# Mutating an antibody Fv against an EcoRII C-terminal domain-containing protein

The target was a type II restriction endonuclease EcoRII C-terminal domain-containing protein from Pseudomonadota.

Target sequence: MRSIGMRDGADGDEQSIRNAAGSRRARPTGGVRRVKLDVHPGVRVGLALENHLAPLFGALGIRCSRAAVTERRSKPDFLFPGATQYRDPAFDPLRLTMLGVKSTCKDRWRQILPEADRIGTKHLLTLETGISEHQTGEMQSQSVQLVLPRVLHETYSVAQRGWLWDVRGFTNLVLSRQQP

Starting Fv, with heavy (HC) and light (LC) chains each numbered sequentially: VH: EVQLQESGPSLVKPSQTLSLTCSVTGDSISNKEWSWIRKFPGNKLEYMGYIFSPSVYYYHPSLKSRISITRDTSKNQYYLQLNSVTTEDTATYYCASGSMDVWGAGTTVTVSS VL: DIVLTQSPATLSVTPGDSVSLSCRASQSVKKFLHWYQQKSHESPRLLIKYASKSMSGIPSRFSGSGSGTDFTLSINSVETEDFGMYFCQQLWRFPYTFGGGTKLEIK

Predicted structure:
């Protein structure tokens, strides 16, 4: 398996995420073959993933709030730059970002859709391999942008890969949105 | 003052590739989003997509098989490539900042035999 | 795709008149609605962002209102320099879409 381990700051970012990951069977469509992986039910991979992401964001100088309450008691996993800016009606909404984190998605990615009314395009980080083109088409139609380590992109079809973001790209975009 | 200027051919034959350059002055293109928009005859505007980085970009779904938006940070330029053009791609093409508060002057491209 | 319908298609007025331009979205875009002006032989100029926030340097006679599906650009006391095309754009969902435009012309 190709490491997420790019050896500079971006390499470290994806390596830390990979270290938090469990294995998961994916059901790809298109040119990506199905891979059978062991699922280890005793591991809370989603919680470990968030716990790895938070120090990563801090080390990159990215401001965020974890599990901040938004409208109707919704709690995005990460909100950028943070809850203070989200609640300030004068703050530019295009500089706001949210990230949902689900180590495996299935239909649960839809849970992020009602979160954060001020943010139109919602980001979802996952470690799930080979999500079907039908599901990613639905994500695209709802303006959900999928983010995952570069090494996992090869489990997706060529058409899907033209839409996927890697973790370095996401963190660079968020950081750019936090510049004056 | 940020300024954008489109350049490229004004006439392209059907089935060929349309290639345009946006030159940006007054700011670095690094770490910012940069857009392409086109205006068809009859005043219909279409947002084509943006580039932030080689791994962070967006393409309009109707163009996804034909479009490529790329950049060269050393030249402070970004590019539009549209493959397999038809007469329906005849339009004025604009580059714009990601917030679309700054636009280039536009360049009219005609696709004709 | 979210369709934006602008009305009227053409609005003929005398300088000094006050006018309202309508933009209606096929589904809610919250406040993610921008207004642009485009005069002949010029590129679009962003007037109003997020339904109601005027850009720096835009004359105070321009104002925007609305949320959800119904939006209005108001021009209080039209001046001769205001004639041209006006477009709305939604930025709530990809693909971003534009309205078909309203032409503001001298009567």
């Amino acid at each position: 398996m190709r490491s997420i381990g790019m050896r500079d700051g971006a390499d470290g970012d994806e390596q830390s995420i990979r270290n938090a990951a469990g294995s998961r069977r994916a059901r790809p469509t298109g040119g990506v073959r199905r891979v059978k992986l062991d699922v280890h039910p005793g591991v809370r991979v989603g919680l470990a993933l968030e716990n790895h992401l938070a120090p990563l964001f801090g080390a990159l100088g990215i401001r965020c709030s974890r599990a901040a309450v938004t409208e109707r008691r919704s709690k995005p996993d990460f909100l950028f730059p943070g809850a203070t800016q989200y609640r300030d009606p004068a703050f530019d909404p295009l500089r706001l970002t949210m990230l949902g984190v689900k180590s495996t998605c299935k239909d649960r990615w839809r849970q992020i859709l009602p979160e954060a009314d001020r943010i139109g395009t919602k980001h979802l980080l996952t470690l799930e391999t080979g999500i079907s083109e039908h599901q990613t088409g639905e994500m695209q139609s709802q303006s959900v942008q999928l983010v995952l380590p570069r090494v996992l992109h090869e489990t997706y079809s060529v058409a899907q890969r033209g839409w996927l973001w890697d973790v370095r790209g996401f963190t660079n975009l968020v950081l750019s949105r936090q510049q004056p | 003052e940020v300024q954008l200027q489109e350049s490229g051919p004004s006439l392209v034959k059907p089935s060929q590739t349309l290639s345009l350059t946006c030159s940006v002055t007054g700011d670095s293109i690094s770490n910012k989003e940069w857009s392409w928009i086109r205006k068809f005859p009859g005043n219909k505007l279409e947002y084509m997509g943006y580039i932030f980085s080689p791994s962070v970009y967006y393409y309009h779904p109707s163009l996804k098989s034909r479009i490529s938006i790329t950049r060269d940070t050393s030249k402070n330029q970004y590019y539009l490539q549209l493959n397999s053009v038809t007469t329906e791609d005849t339009a004025t093409y604009y580059c714009a900042s990601g917030s679309m508060d700054v636009w280039g002057a536009g360049t009219t491209v005609t696709v004709s035999s | 795709d979210i369709v934006l319908t602008q009305s009227p298609a053409t609005l003929s007025v005398t300088p000094g008149d006050s006018v309202s331009l309508s933009c209606r979205a096929s589904q809610s875009v919250k406040k993610f609605l921008h207004w642009y002006q485009q005069k002949s032989h010029e590129s679009p100029r962003l007037l109003i962002k997020y339904a109601s926030k005027s850009m720096s340097g835009i004359p105070s006679r321009f104002s925007g209102s609305g949320s959800g599906t119904d939006f209005t650009l108001s021009i209080n006391s039209v001046e001769t320099e205001d004639f041209g095309m006006y477009f709305c754009q939604q930025l709530w969902r990809f693909p971003y879409t534009f309205g078909g435009g309203t032409k503001l012309e001298i009567k």

Nothing was tested at the bench; every structure and every effect on binding came from a model's predictions.

## The LC CDR3 and nearby HC loops

The first candidate carried HC Y57L/LC W92Y/LC R93Q. HC Y57 had hydrogen-bonded to the backbone of target G162, and LC W92 had rested on target D117, I119 and G120. LC R93 had bonded to the target backbone at G120 and Q142. Our model suggested that these mutations hindered recognition of the target, so the starting Fv remained the parent sequence.

The pose shifted, leaving HC L57 with a backbone hydrogen bond to target W165, LC Y92 against only target G120, and LC Q93 grazing target S143. Contacts were lost at all three sites, so no single mutation could be blamed.

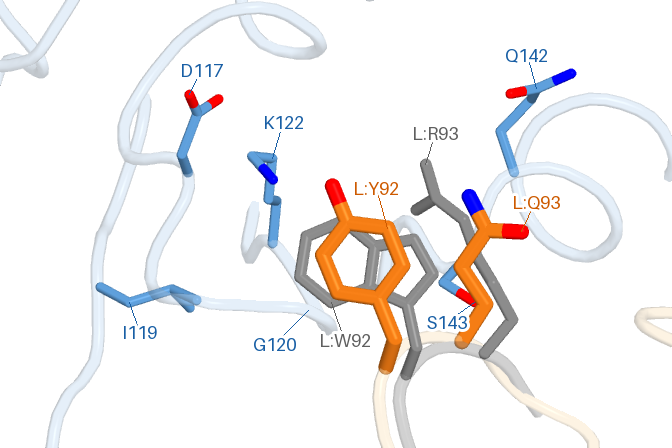
LC W92Y/LC R93Q near target D117, I119, G120 and Q142, with old side chains gray, new ones orange and target residues blue. Each close-up shows one of several predicted models, with close polar atoms joined by dashes; the text follows the consensus of the predictions, so the two can differ.

LC F94H replaced a phenylalanine that lay against target T121 and bonded through its backbone to target S143. Following this mutation, the Fv was predicted to bind more tightly, and it became the parent sequence. Histidine kept the backbone bond but gave up the packing. The contacts did not explain the gain, though a polar ring may have suited the neighboring threonine and serine better.

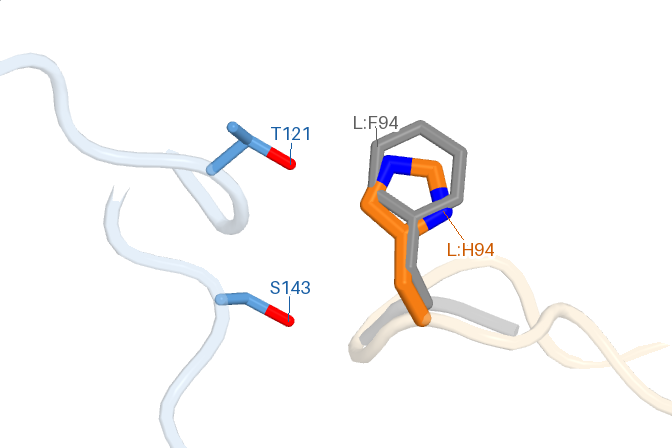
LC F94H beside target T121 and S143.

Next came HC N31S/HC K32R/LC W92Y. HC N31 had only brushed target S176, HC K32 had no steady partner, and LC W92 had covered target D117, I119 and G120. What the combination produced in the model was essentially unaltered binding, and it was not kept.

The HC contacts were unchanged, while LC Y92 reached only target G120. Elsewhere, LC F32 gained packing on target I119 and LC K53 bonded to the backbone of target A90, possibly offsetting the smaller ring.

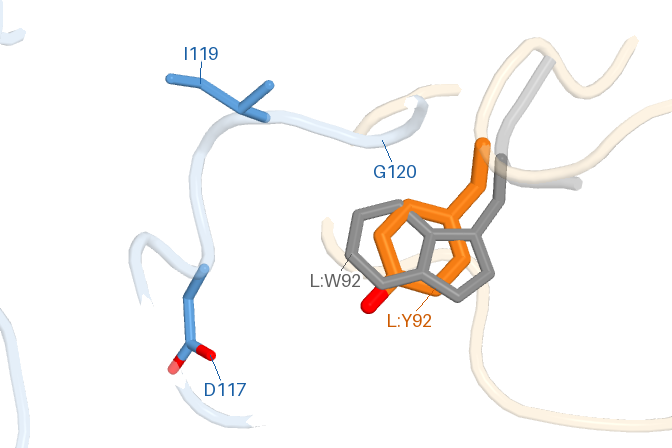
LC W92Y beside target D117, I119 and G120.

LC W92Y was then tried alone, removing the same tryptophan from the same patch. Predicted binding after this mutation was weaker, and the parent sequence stood. Tyrosine again touched only target G120, suggesting that the broader indole supplied useful surface. By comparison, the HC pair had probably compensated for this cost in the preceding candidate.

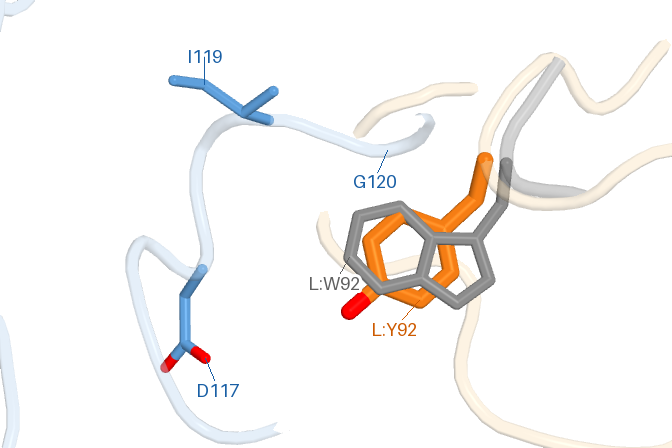
The single mutation LC W92Y with target D117, I119 and G120.

## The HC loops and the patch around target D117

HC N31E put a negative charge where asparagine had skimmed target S176. Our model suggested that it made little difference to recognition, and it was set aside. The glutamate made only glancing contact with target N172 and S176, neither of which offered a complementary charge.

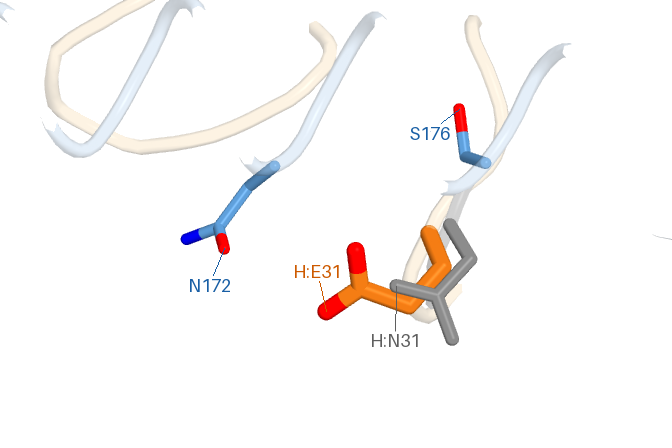
HC N31E near target N172 and S176.

Another candidate combined HC Y57H/HC G98Y/LC W92Y. In the parent sequence, HC Y57 leaned on target G162 and bonded through its backbone to target W165. HC G98 had no stable contact, and LC W92 occupied its usual patch. Following these mutations, the Fv was expected to bind more tightly, and all three entered the parent sequence.

HC H57 kept its backbone bond and hydrogen-bonded to the backbone of target G162, while HC Y98 settled against target L94. LC Y92 again met only target G120. Since LC W92Y had been unfavorable alone, the gain probably came from one or both HC mutations. An aromatic ring covering a leucine that glycine could not reach was a plausible contributor.

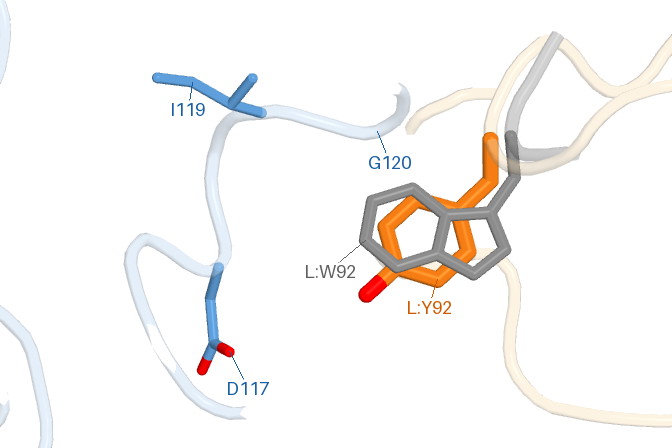
LC W92Y shown against target D117, I119 and G120.

LC K30G removed a lysine that lay against target D117 and formed a salt bridge with it. What this produced was about the same predicted binding, so the lysine stayed. Glycine made no lasting contact, and the bonds from LC K53 to target P89 and from LC R93 to target G120 disappeared. However, LC R93 also ceased to sit near the like-charged target K122. That relief may have balanced the losses, or the salt bridge may have been worth little, as exposed ones often are.

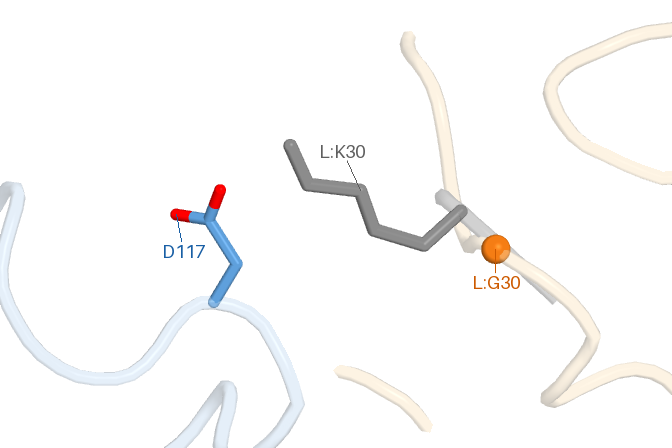
LC K30G next to target D117.

## Around target L173, D92 and D166

HC E33R/HC S99N changed a glutamate that rested on target L173 and paired with target R177, along with a serine that grazed target L94. Computed binding afterward was weaker, and the candidate was dropped. HC R33 still touched the leucine but now placed a positive charge beside target R177, while HC N99 remained marginal. Turning attraction into repulsion was the likeliest cause, although the mutations were not separated.

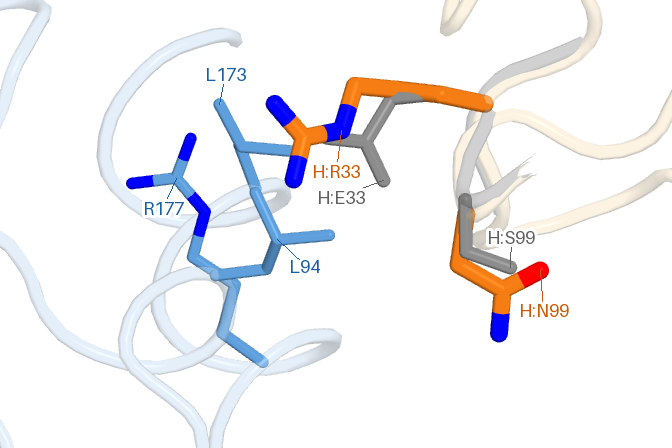
HC E33R/HC S99N with target L94, L173 and R177.

HC F52L/LC Y50D exchanged two aromatic residues. HC F52 had spanned target N172, L173 and S176, and LC Y50 had hydrogen-bonded to target D92 while leaning on target P93. Our model suggested that the pair severely hindered recognition, and neither was kept.

HC L52 fell short of target S176. LC D50 retained the proline contact but set its carboxylate near that of target D92, and LC R93 lost its bond to target G120. A new salt bridge between LC K49 and target D92 apparently could not make up for the reduced packing and the charge clash.

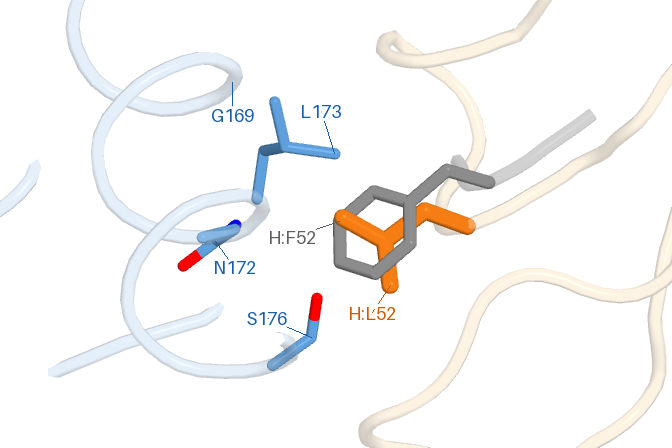
HC F52L against target G169, N172, L173 and S176.

HC S55T/LC H94K altered a serine hydrogen-bonded to target D166 and a histidine whose backbone bonded to target S143. Following these mutations, the Fv was predicted to bind about as tightly as the parent sequence, which was retained.

Both bonds survived, presumably because threonine kept a hydroxyl and a backbone bond needs no particular side chain. HC T55 added packing on target D166, LC F32 lost contact with target P93, and LC R93 was no longer close to target K122.

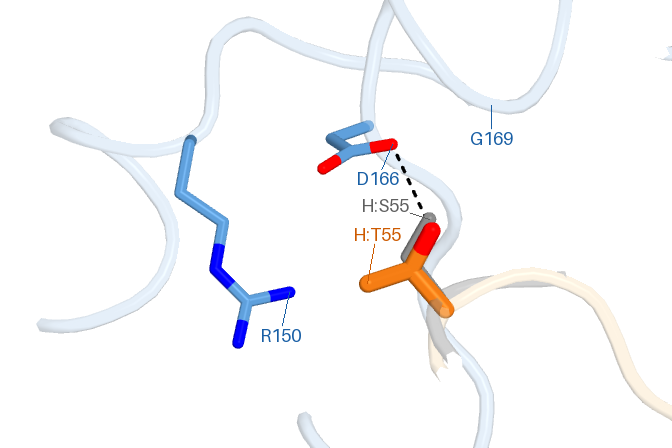
HC S55T near target R150, D166 and G169.

## Contacts at target S176 and G120

In HC F52S/HC S99H/LC R93Q, the old phenylalanine had covered target N172, L173 and S176, and the serine had brushed target L94. The arginine had bonded to the backbone of target G120. What these mutations produced was far weaker predicted binding, and they were discarded.

The model could not place this Fv with confidence, so no new contacts could be read. Both candidates lacking HC F52 had fared very poorly, which suggested that its ring mattered, though each carried other mutations.

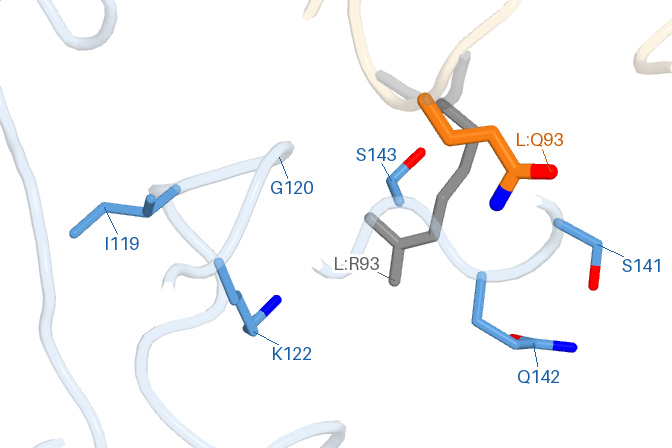
LC R93Q with target residues including G120, K122 and Q142.

HC N31S/HC K32R returned as a pair, again replacing an asparagine that skimmed target S176 and a lysine without a steady partner. Modelled binding after these mutations was stronger, and both joined the parent sequence.

The backbone of HC S31 now hydrogen-bonded to target S176, which HC R32 also lightly touched. A small adjustment of the loop may have allowed this. The bond had been absent when the pair appeared earlier, so it seemed to depend on the surrounding sequence.

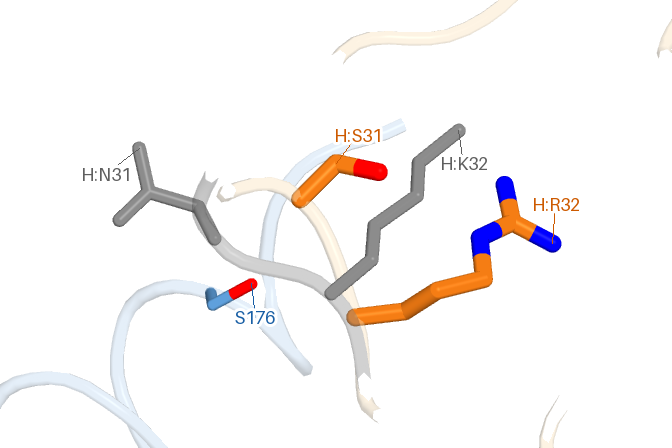
HC N31S/HC K32R beside target S176.

LC R93K replaced the arginine that bonded to the backbone of target G120 near target K122. Our model suggested that recognition was essentially unaffected, and arginine was retained. Lysine bonded to the target backbone at G120 and Q142 without the close like charge, while LC F32 lost its contact with target I119. Either long, basic side chain seemed able to donate hydrogen bonds here.

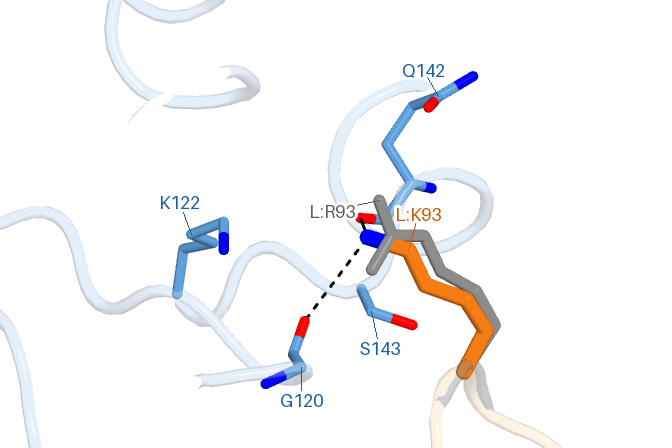
LC R93K among target G120, K122, Q142 and S143.

## The HC CDR2 and the LC loops

HC H57Y/LC K30G/LC H94F restored two starting residues and removed a lysine. HC H57 had bonded to target G162 and W165, LC K30 had paired with target D117, and LC H94 had bonded to target S143. Following these mutations, the Fv was expected to bind less tightly, so the parent sequence stood.

The restored rings kept those hydrogen bonds and added packing on target G162 and T121, but the salt bridge vanished, as did the bond from HC S31 to target S176. Given the earlier single mutations, LC H94F was a likelier contributor than LC K30G.

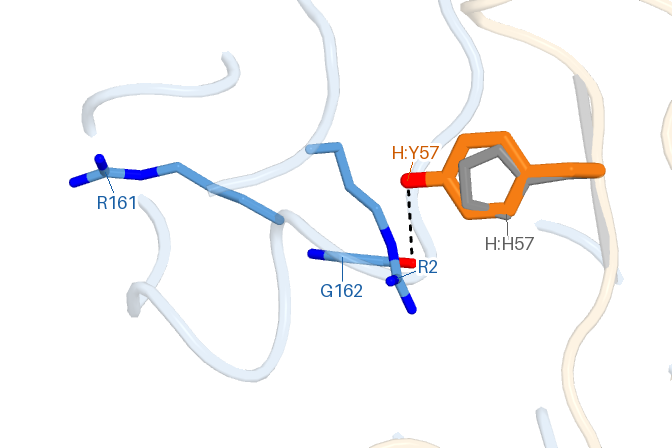
HC H57Y near target R2, R161 and G162.

HC S30Q/HC V56H/LC Y92F changed a serine grazing target S176, a valine nestled against target W165 and G169, and a tyrosine resting on target G120. What they produced in the model was much weaker binding, and none was adopted.

HC H56 kept the packing and hydrogen-bonded to target D166, but its neighbors lost contacts: HC S55 with target D166, HC H57 with target W165, and HC F52 with target S176. HC Q30 found no steady partner, and LC F92 scarcely reached the target. The bulkier histidine may have disturbed its loop, though the other mutations could have shared the cost.

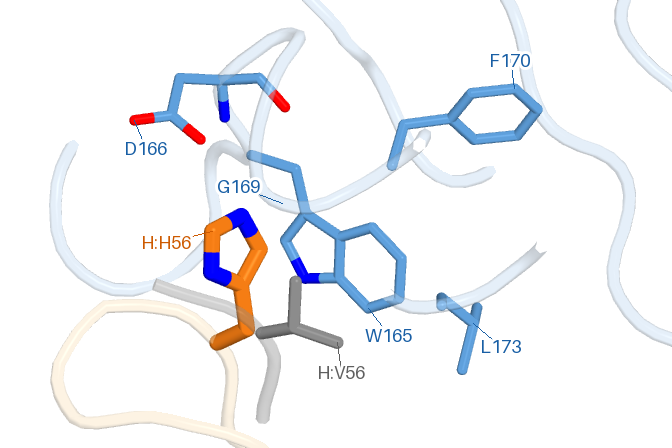
HC V56H with target W165, D166, G169, F170 and L173.

## The interface as a whole

The best design carried HC N31S/HC K32R/HC Y57H/HC G98Y/LC W92Y/LC F94H. It was predicted to bind far better than the starting Fv, with a confidently modelled interface.

Final sequence: VH: EVQLQESGPSLVKPSQTLSLTCSVTGDSISSREWSWIRKFPGNKLEYMGYIFSPSVHYYHPSLKSRISITRDTSKNQYYLQLNSVTTEDTATYYCASYSMDVWGAGTTVTVSS VL: DIVLTQSPATLSVTPGDSVSLSCRASQSVKKFLHWYQQKSHESPRLLIKYASKSMSGIPSRFSGSGSGTDFTLSINSVETEDFGMYFCQQLYRHPYTFGGGTKLEIK

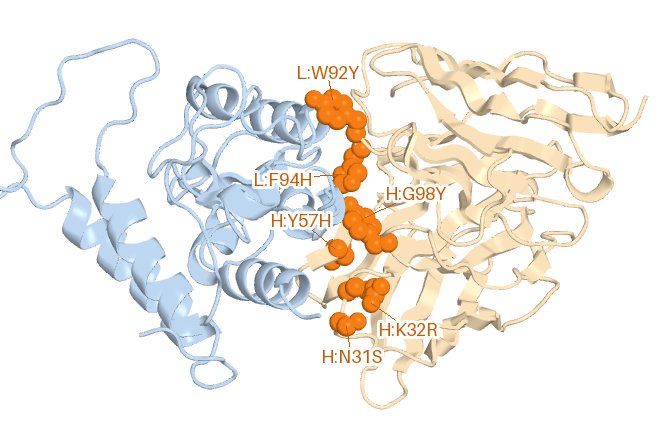
The whole final complex, with the target pale blue, the binder pale orange and side chains that differ from the start as orange spheres.

On the HC side, the predictions favored an aromatic ring at position 52 against the target helix bearing L173, and an acid at 33 opposite target R177. They also favored a small hydroxyl side chain at HC 55 for target D166 and a compact hydrophobic one at HC 56. HC H57, HC Y98 over target L94, and the HC S31/R32 pair near target S176 completed this face. All these preferences were inferred from combined mutations.

On the LC side, they favored tyrosine at 50 for target D92, arginine or lysine at 93 for the target backbone, and histidine over phenylalanine at 94, where lysine also seemed tolerated. Tryptophan beat tyrosine at LC 92 in the only isolated comparison, even though the best design carried tyrosine. The LC K30 salt bridge appeared dispensable on its own.

The predictions argued against placing like charges beside target R177 or D92, shrinking the ring at HC 52, enlarging HC 56, or putting glutamine at LC 93.